Reshaping a nanobody against ribosomal protein L15

The surface covered by this nanobody spanned a helix, several strands and the neighbouring loops, including the C-terminal tail, of 50S ribosomal protein L15 from an Acidobacteriota bacterium. It mixed charged side chains with nonpolar patches and accessible backbone. All structures and binding effects here came from computation and should not be taken as experimental findings.

Target sequence: MPLHRRLPKRGFNNKFRIEYTEVNLDQLDKLSASEIGLKELVDSGLIHSEAERVKVLARGRLSTAKTIQAQAFSQSAVRKIEESGGKAIIVGKE

Starting nanobody: QVQLQESGGGLVQAGGSLRLSCAAAGRTDSIAYMGWFRQAPGKEREFVGTMYLRNGDTYYADSVKGRFIISRDNAKNTVYLQMNSLKPEDTAVYYCAAYVFDDYTGFLAPYWGQGTQVTVSS

Modelled complex:
Amino acid sequence: MPLHRRLPKRGFNNKFRIEYTEVNLDQLDKLSASEIGLKELVDSGLIHSEAERVKVLARGRLSTAKTIQAQAFSQSAVRKIEESGGKAIIVGKE
Amino acid sequence: QVQLQESGGGLVQAGGSLRLSCAAAGRTDSIAYMGWFRQAPGKEREFVGTMYLRNGDTYYADSVKGRFIISRDNAKNTVYLQMNSLKPEDTAVYYCAAYVFDDYTGFLAPYWGQGTQVTVSS
Repeated sequence: MPLHRRLPKRGFNNKFRIEYTEVNLDQLDKLSASEIGLKELVDSGLIHSEAERVKVLARGRLSTAKTIQAQAFSQSAVRKIEESGGKAIIVGKE
Repeated sequence: QVQLQESGGGLVQAGGSLRLSCAAAGRTDSIAYMGWFRQAPGKEREFVGTMYLRNGDTYYADSVKGRFIISRDNAKNTVYLQMNSLKPEDTAVYYCAAYVFDDYTGFLAPYWGQGTQVTVSS
């Protein structure tokens, strides 16, 4: 079979890529808190420390309104958070 | 793809007020959030506040809540930071940020302005 040529092109250029810990809405839905920041994410075990950068992704849904603070959100996550009556709040760690 | 230009910084006495402006150019229709950060000498850049441009909702760091107000013009291409009751500890370079959906990564990522100096004297 000849076809390693069909593999994605490899790049060397990700030296400055920001690494995020991914958190999905179904994981957040399990939390009782209505206001979720880095402290709440650490206390729940979803992230290891408040030094982490967090991006919120759209798997699942929120059954209650939550105010969620993170460094990044997918567009779908913002929409679903709003549909449940909550707020997606961008906070920085730059 | 998005360029930000801050203005309005300067020297002000404690208790005074300043209004910063951030004008956005380029692909401004894709900006979802705009916000303000600041960096004092020798410190890490610190979050000040953000506005969700779709509905105007704002959120502020505890250190500025009640004193700073983010607003925007009707075109949504310019946001402002009204800074009231200024304290010497508010002295910093203030940066505007615009959060834009990144089609490659699927999440919102910031573009930064060059910063404007605010100095609050006692």

Residues are numbered sequentially along each chain, without an antibody numbering scheme. Each step made one replacement in the reference, meaning the best design up to that point.

Step 1. Here was the call for Y52R: predicted binding went up. In CDR2, tyrosine had rested against V78 and E82 of the target helix and hydrogen-bonded to E82. Arginine gave up that packing but formed a salt bridge with E82, which the binder's R54 had also engaged in the starting design. Pairing opposite charges was apparently worth more than the ring's contacts, and Y52R entered the reference.

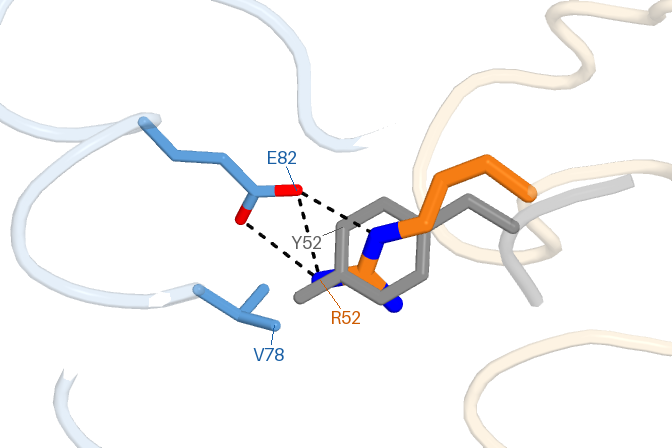
Y52R beside target V78 and E82, with the old side chain in gray, the new one in orange and target residues in blue. These views use one predicted model apiece and draw its polar contacts as dashes; some don't hold up in repeat predictions, and the text doesn't count them.

Step 2. The V100T variant's predicted affinity stayed about level with the reference. Neither valine nor the similarly shaped but more polar threonine made a lasting target contact from this CDR3 position. The binder's L108 gained packing against target F73, without evident benefit, and valine stayed.

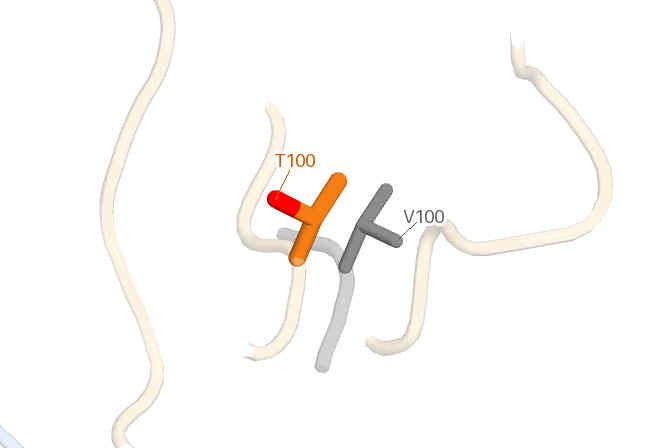
V100T, with no target residue near enough to be drawn.

Step 3. Carrying Y33V, the binder was predicted to bind far worse than the reference. This CDR1 tyrosine had lain against target A88 and I90 and hydrogen-bonded to the A88 backbone. With valine, no reliable binding arrangement emerged. A short, branched side chain presumably could not cover the strand as the ring had.

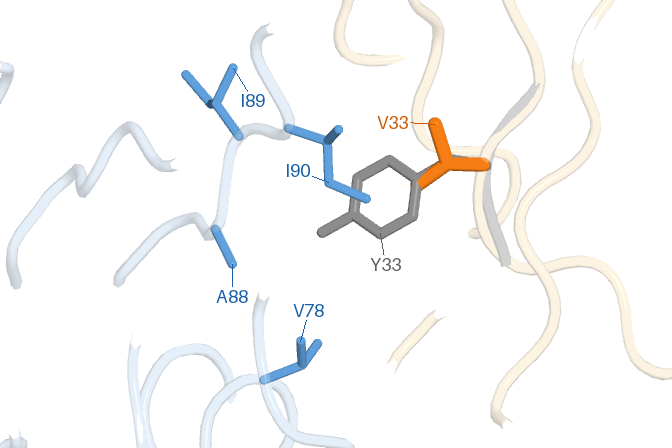
Y33V laid onto the earlier design's pose, with target V78, A88, I89 and I90.

Step 4. For Y59R, the call was a steep drop in predicted binding. In CDR2, tyrosine had covered target Q69, I89 and V91 and hydrogen-bonded to Q69. The arginine variant could not be placed on the target with confidence. A flexible, charged side chain was probably a poor substitute for a ring on this largely nonpolar patch.

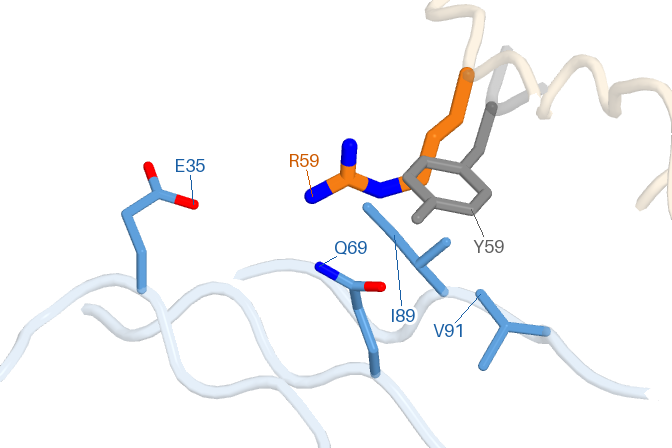
Y59R with target E35, Q69, I89 and V91.

Step 5. The Y33I variant's modelled affinity sank far below the reference. Isoleucine offered one more carbon than valine, but again no dependable complex took the place of tyrosine's contacts with target A88 and I90. Hydrophobicity alone seemed insufficient here.

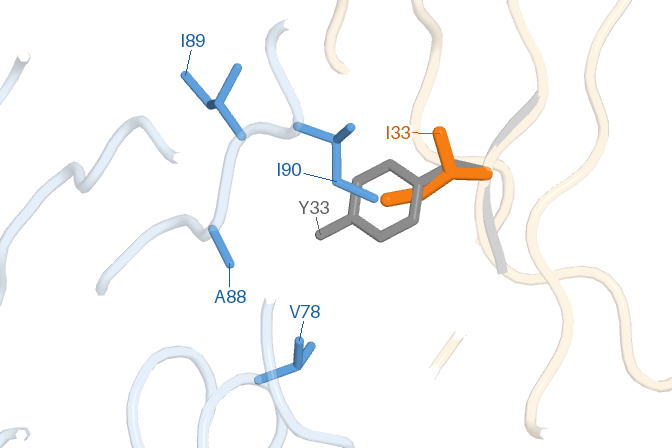
Y33I superimposed on the earlier design's pose, with target V78, A88, I89 and I90.

Step 6. Carrying R54H, the binder was expected to bind much like the reference. The CDR2 arginine had formed a salt bridge with target E82, whereas the shorter, mostly neutral histidine only grazed it. This suggested that a second positive charge added little while the binder had R52. The reference kept R54.

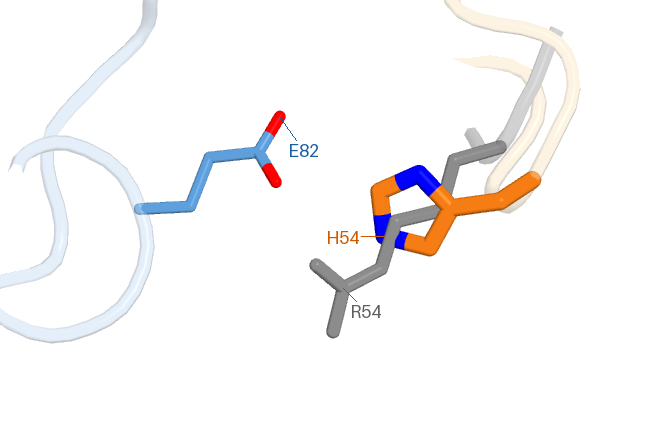
R54H beside target E82.

Step 7. The call for R52S was that predicted binding fell sharply. Serine removed the salt bridge to target E82, and the complex no longer had a trustworthy geometry. Being short and uncharged, it probably could supply neither arginine's ion pair nor the original tyrosine's packing. The two CDR2 arginines therefore appeared unequal in importance.

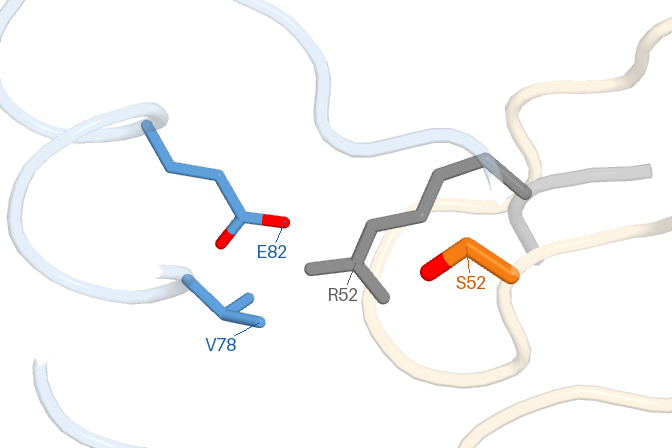
R52S with target V78 and E82.

Step 8. The Y33F variant's computed affinity remained close to the reference. Phenylalanine lost the hydrogen bond to the target's A88 backbone but still lay against A88 and I90. Because only the hydroxyl had been removed, the comparison pointed to the ring as the useful part of tyrosine. Y33 was retained.

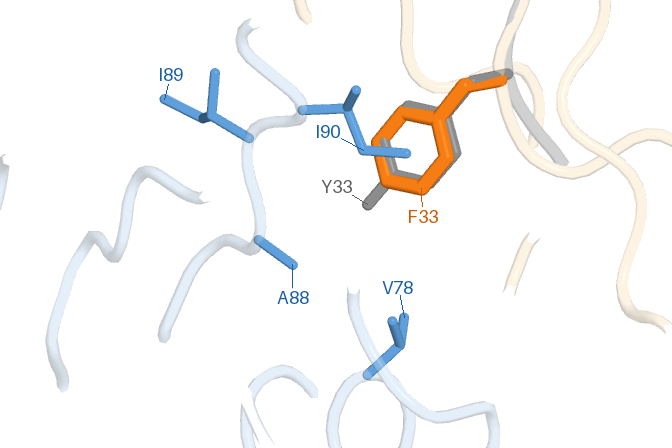
Y33F with target V78, A88, I89 and I90.

Step 9. Carrying F107M, the binder was predicted to bind better than the reference. In the reference, this CDR3 phenylalanine touched target K55, L57, F73 and S74. Methionine kept all of these and also reached A72. Its flexible, nonpolar chain may have followed the uneven surface between strand and loop more closely than a rigid ring could. F107M was carried forward alongside Y52R.

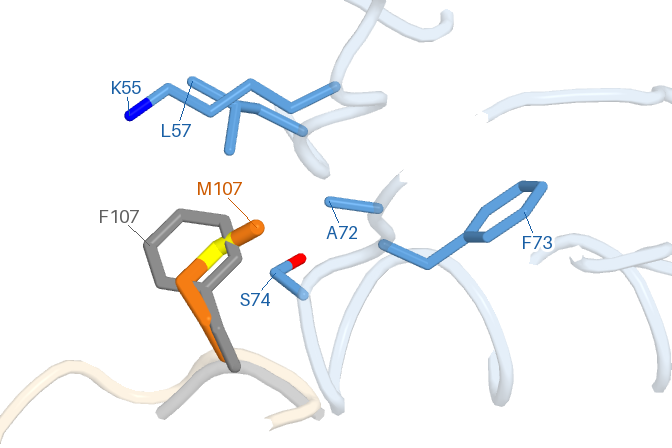
F107M among target K55, L57, A72, F73 and S74.

Step 10. For F101Y, the call was that predicted binding stayed flat. Both rings leaned from CDR3 against Q75 of the target helix. The added hydroxyl found no steady hydrogen-bonding partner on the target, which may explain why it made little difference. The reference was unchanged.

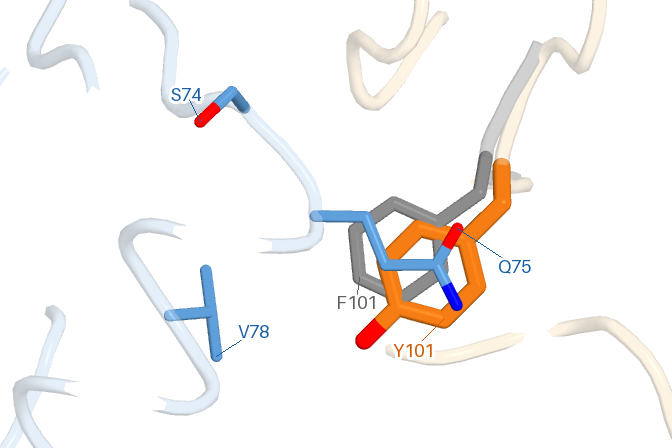
F101Y with target S74, Q75 and V78.

Step 11. The Y33L variant's predicted affinity dropped well below the reference. Tyrosine had been packing against target I90 and bonding to the A88 backbone, while the leucine variant yielded no convincing complex. Leucine branches farther from the backbone than valine or isoleucine, so their early branching was unlikely to be the whole problem. All three lacked a flat aromatic face.

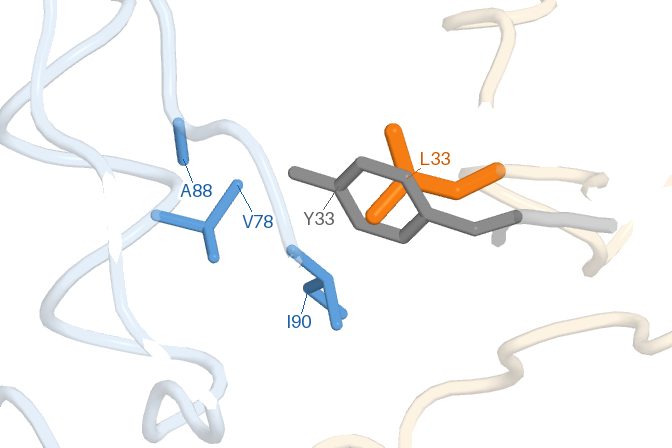
Y33L with target V78, A88 and I90.

Step 12. With R52F, the binder was modelled as binding far worse than the reference. The salt bridge to target E82 gave way to packing against target K87. Elsewhere, the binder's F47 lost contact with target G92, and its T50 lost a hydrogen bond to the target's I90 backbone. Unlike arginine or tyrosine, phenylalanine had no polar group to offer E82, a likely cause of the decline.

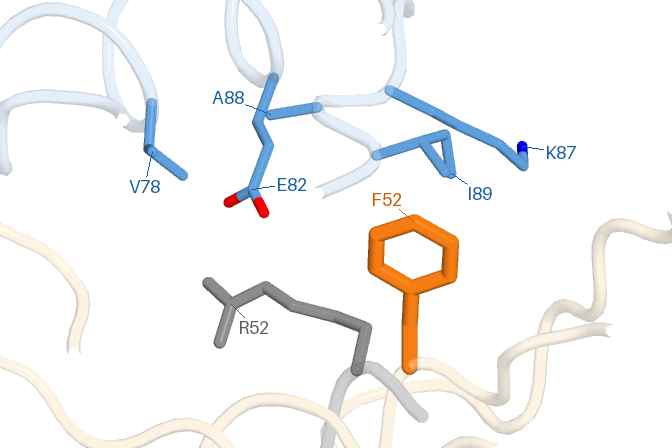
R52F with target V78, E82, K87, A88 and I89.

Step 13. The call for D29S was little change in predicted binding. Neither residue at this CDR1 position made steady contact with the target, and aspartate stayed. The binder's F47 and T50 lost the same contacts as in the previous step, so those losses alone were unlikely to explain the R52F result.

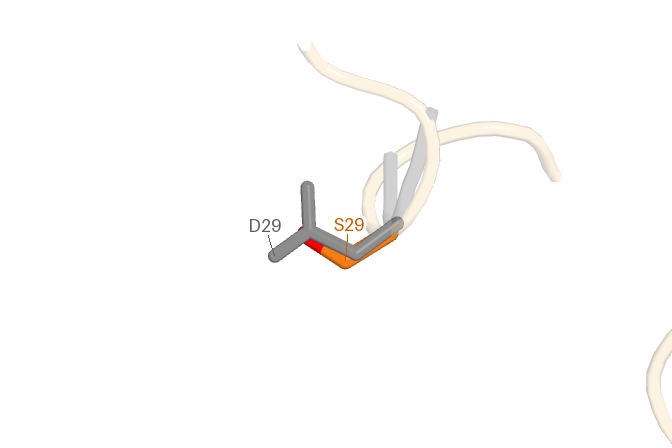
D29S, with no target residue close enough to show.

Step 14. The R52H variant's expected affinity fell far below the reference. Histidine hydrogen-bonded to target E82, but the salt bridges to that residue from binder positions 52 and 54 both disappeared, as did T50's bond to the target's I90 backbone. A new salt bridge between binder E44 and target K93 did not compensate. A hydrogen bond alone seemed inadequate without arginine's charge or tyrosine's reach and packing.

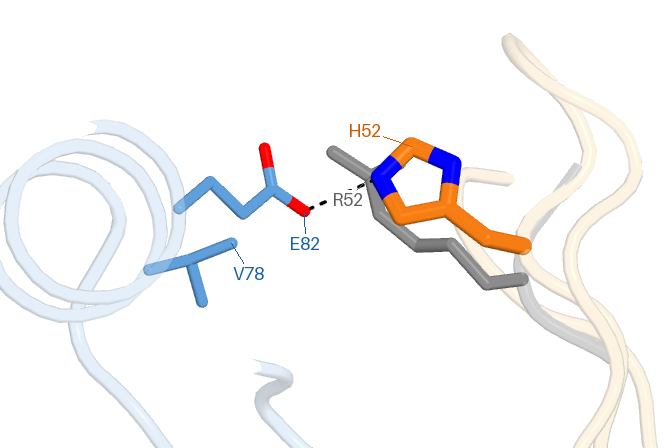
R52H with target V78 and E82.

Step 15. Carrying F101L, the binder was predicted to bind more tightly than the reference. Leucine rested against target Q75 just as phenylalanine had, and the binder's L108 now packed against Q75 too. The smaller side chain may have let CDR3 settle more snugly around the helix. F101L joined Y52R/F107M in the reference.

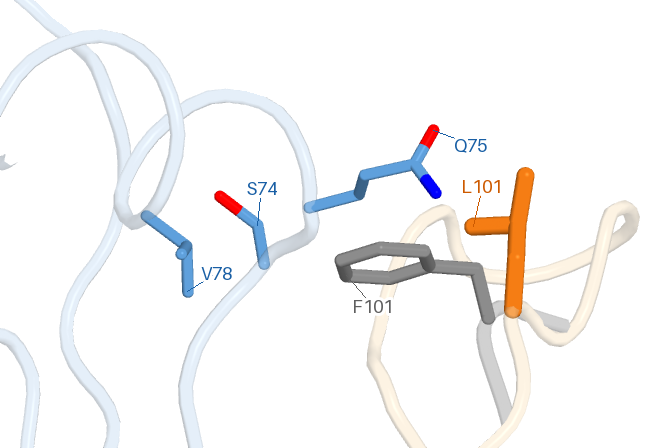
F101L with target S74, Q75 and V78.

Step 16. For G106A, the call was a large loss of predicted binding. Both glycine and alanine made a backbone-to-backbone hydrogen bond from CDR3 to target Q75, so the contacts did not explain the result. Glycine can adopt backbone angles that are costly for other residues, and the loop may have needed that freedom.

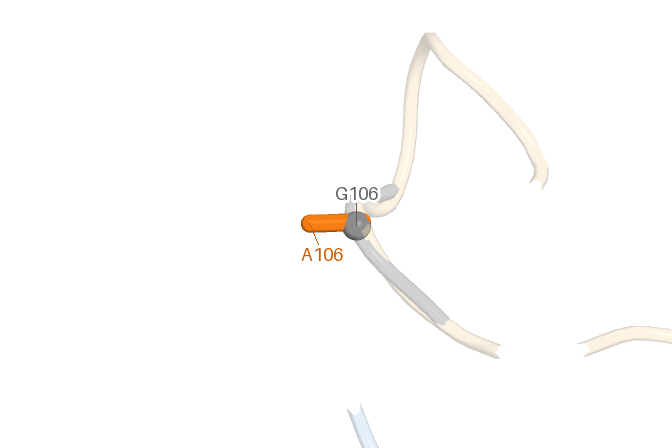
G106A, with no target residue within drawing range.

Step 17. The Y33M variant's computed affinity lay far beneath the reference. Methionine still touched target A88 and I90 but lacked the hydrogen bond to the A88 backbone. Although binder F37 gained contact with target V91, binder Y59 lost its own, T50 lost its bond to the target's I90 backbone, and D57 lost its salt bridge to target K87. Since phenylalanine had managed without the hydroxyl, the rigid ring may have helped hold the surrounding interface in place.

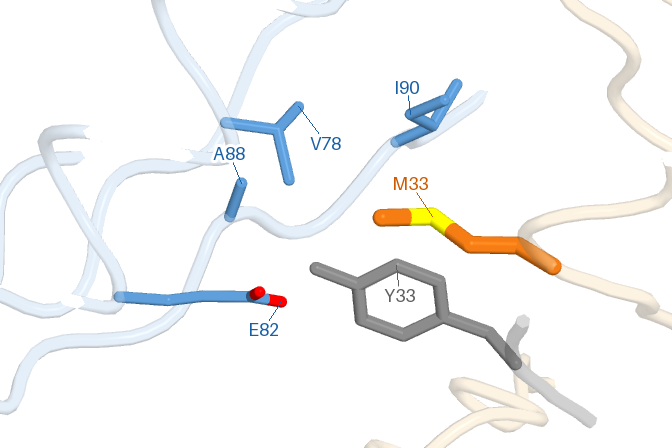
Y33M with target V78, E82, A88 and I90.

Step 18. Carrying Y59F, the binder was expected to bind about as well as the reference. Phenylalanine preserved the packing on target Q69, I89 and V91 while giving up the hydrogen bond to Q69. As at position 33, the ring seemed to matter more than the hydroxyl. Tyrosine remained in place.

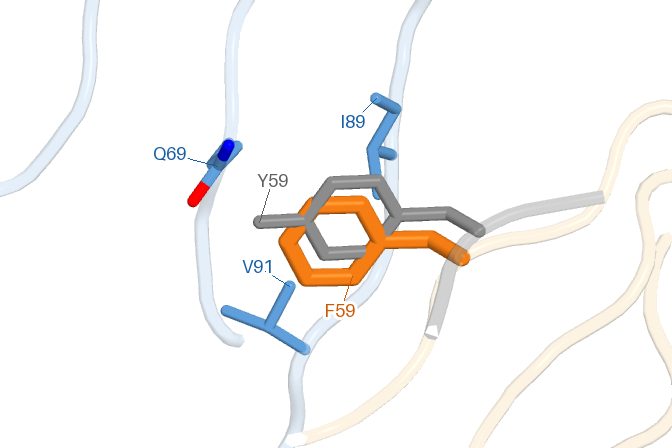
Y59F with target Q69, I89 and V91.

Step 19. The call for R52W was that predicted binding went far down. The salt bridge to target E82 was removed, and no credible docking arrangement was found. Tryptophan lacked the charge, and its double ring was perhaps too bulky for a site that had accommodated tyrosine.

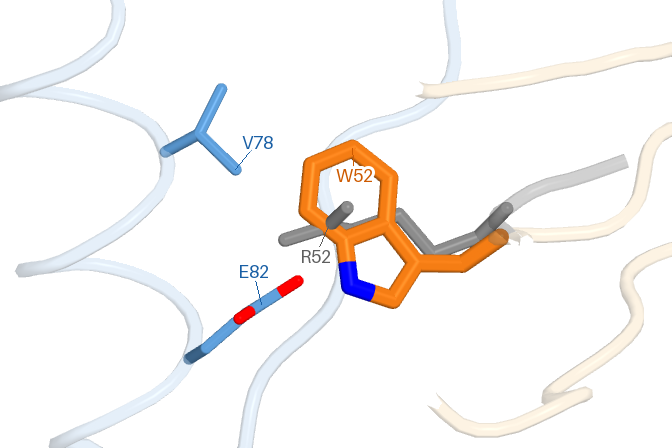
R52W with target V78 and E82.

The best design overall was Y52R/F107M/F101L. It was predicted to bind far better than the starting nanobody, and its interface was modelled with confidence.

Final nanobody: QVQLQESGGGLVQAGGSLRLSCAAAGRTDSIAYMGWFRQAPGKEREFVGTMRLRNGDTYYADSVKGRFIISRDNAKNTVYLQMNSLKPEDTAVYYCAAYVLDDYTGMLAPYWGQGTQVTVSS

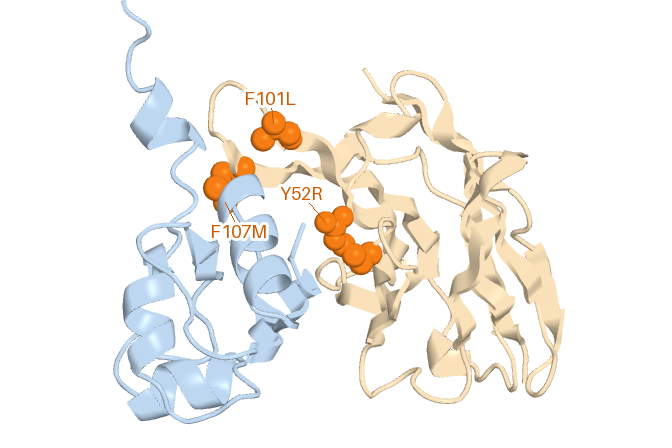
The final complex, with the target in pale blue, the binder in pale orange and the side chains that differ from the start as orange spheres.

Taken together, the predictions favored arginine at binder position 52, facing target E82, and aromatic rings at 33 and 59, covering the target's stretch from A88 to V91. Tyrosine and phenylalanine served about equally at those two positions. In CDR3 they favored methionine at 107 against target K55, L57 and A72 to S74, leucine at 101 beside target Q75, and glycine at 106. Binder positions 29, 54 and 100 tolerated the one alternative tried at each. The replacements to avoid, by these predictions, were aliphatic side chains at 33, arginine at 59, alanine at 106, and serine, histidine, phenylalanine or tryptophan at 52.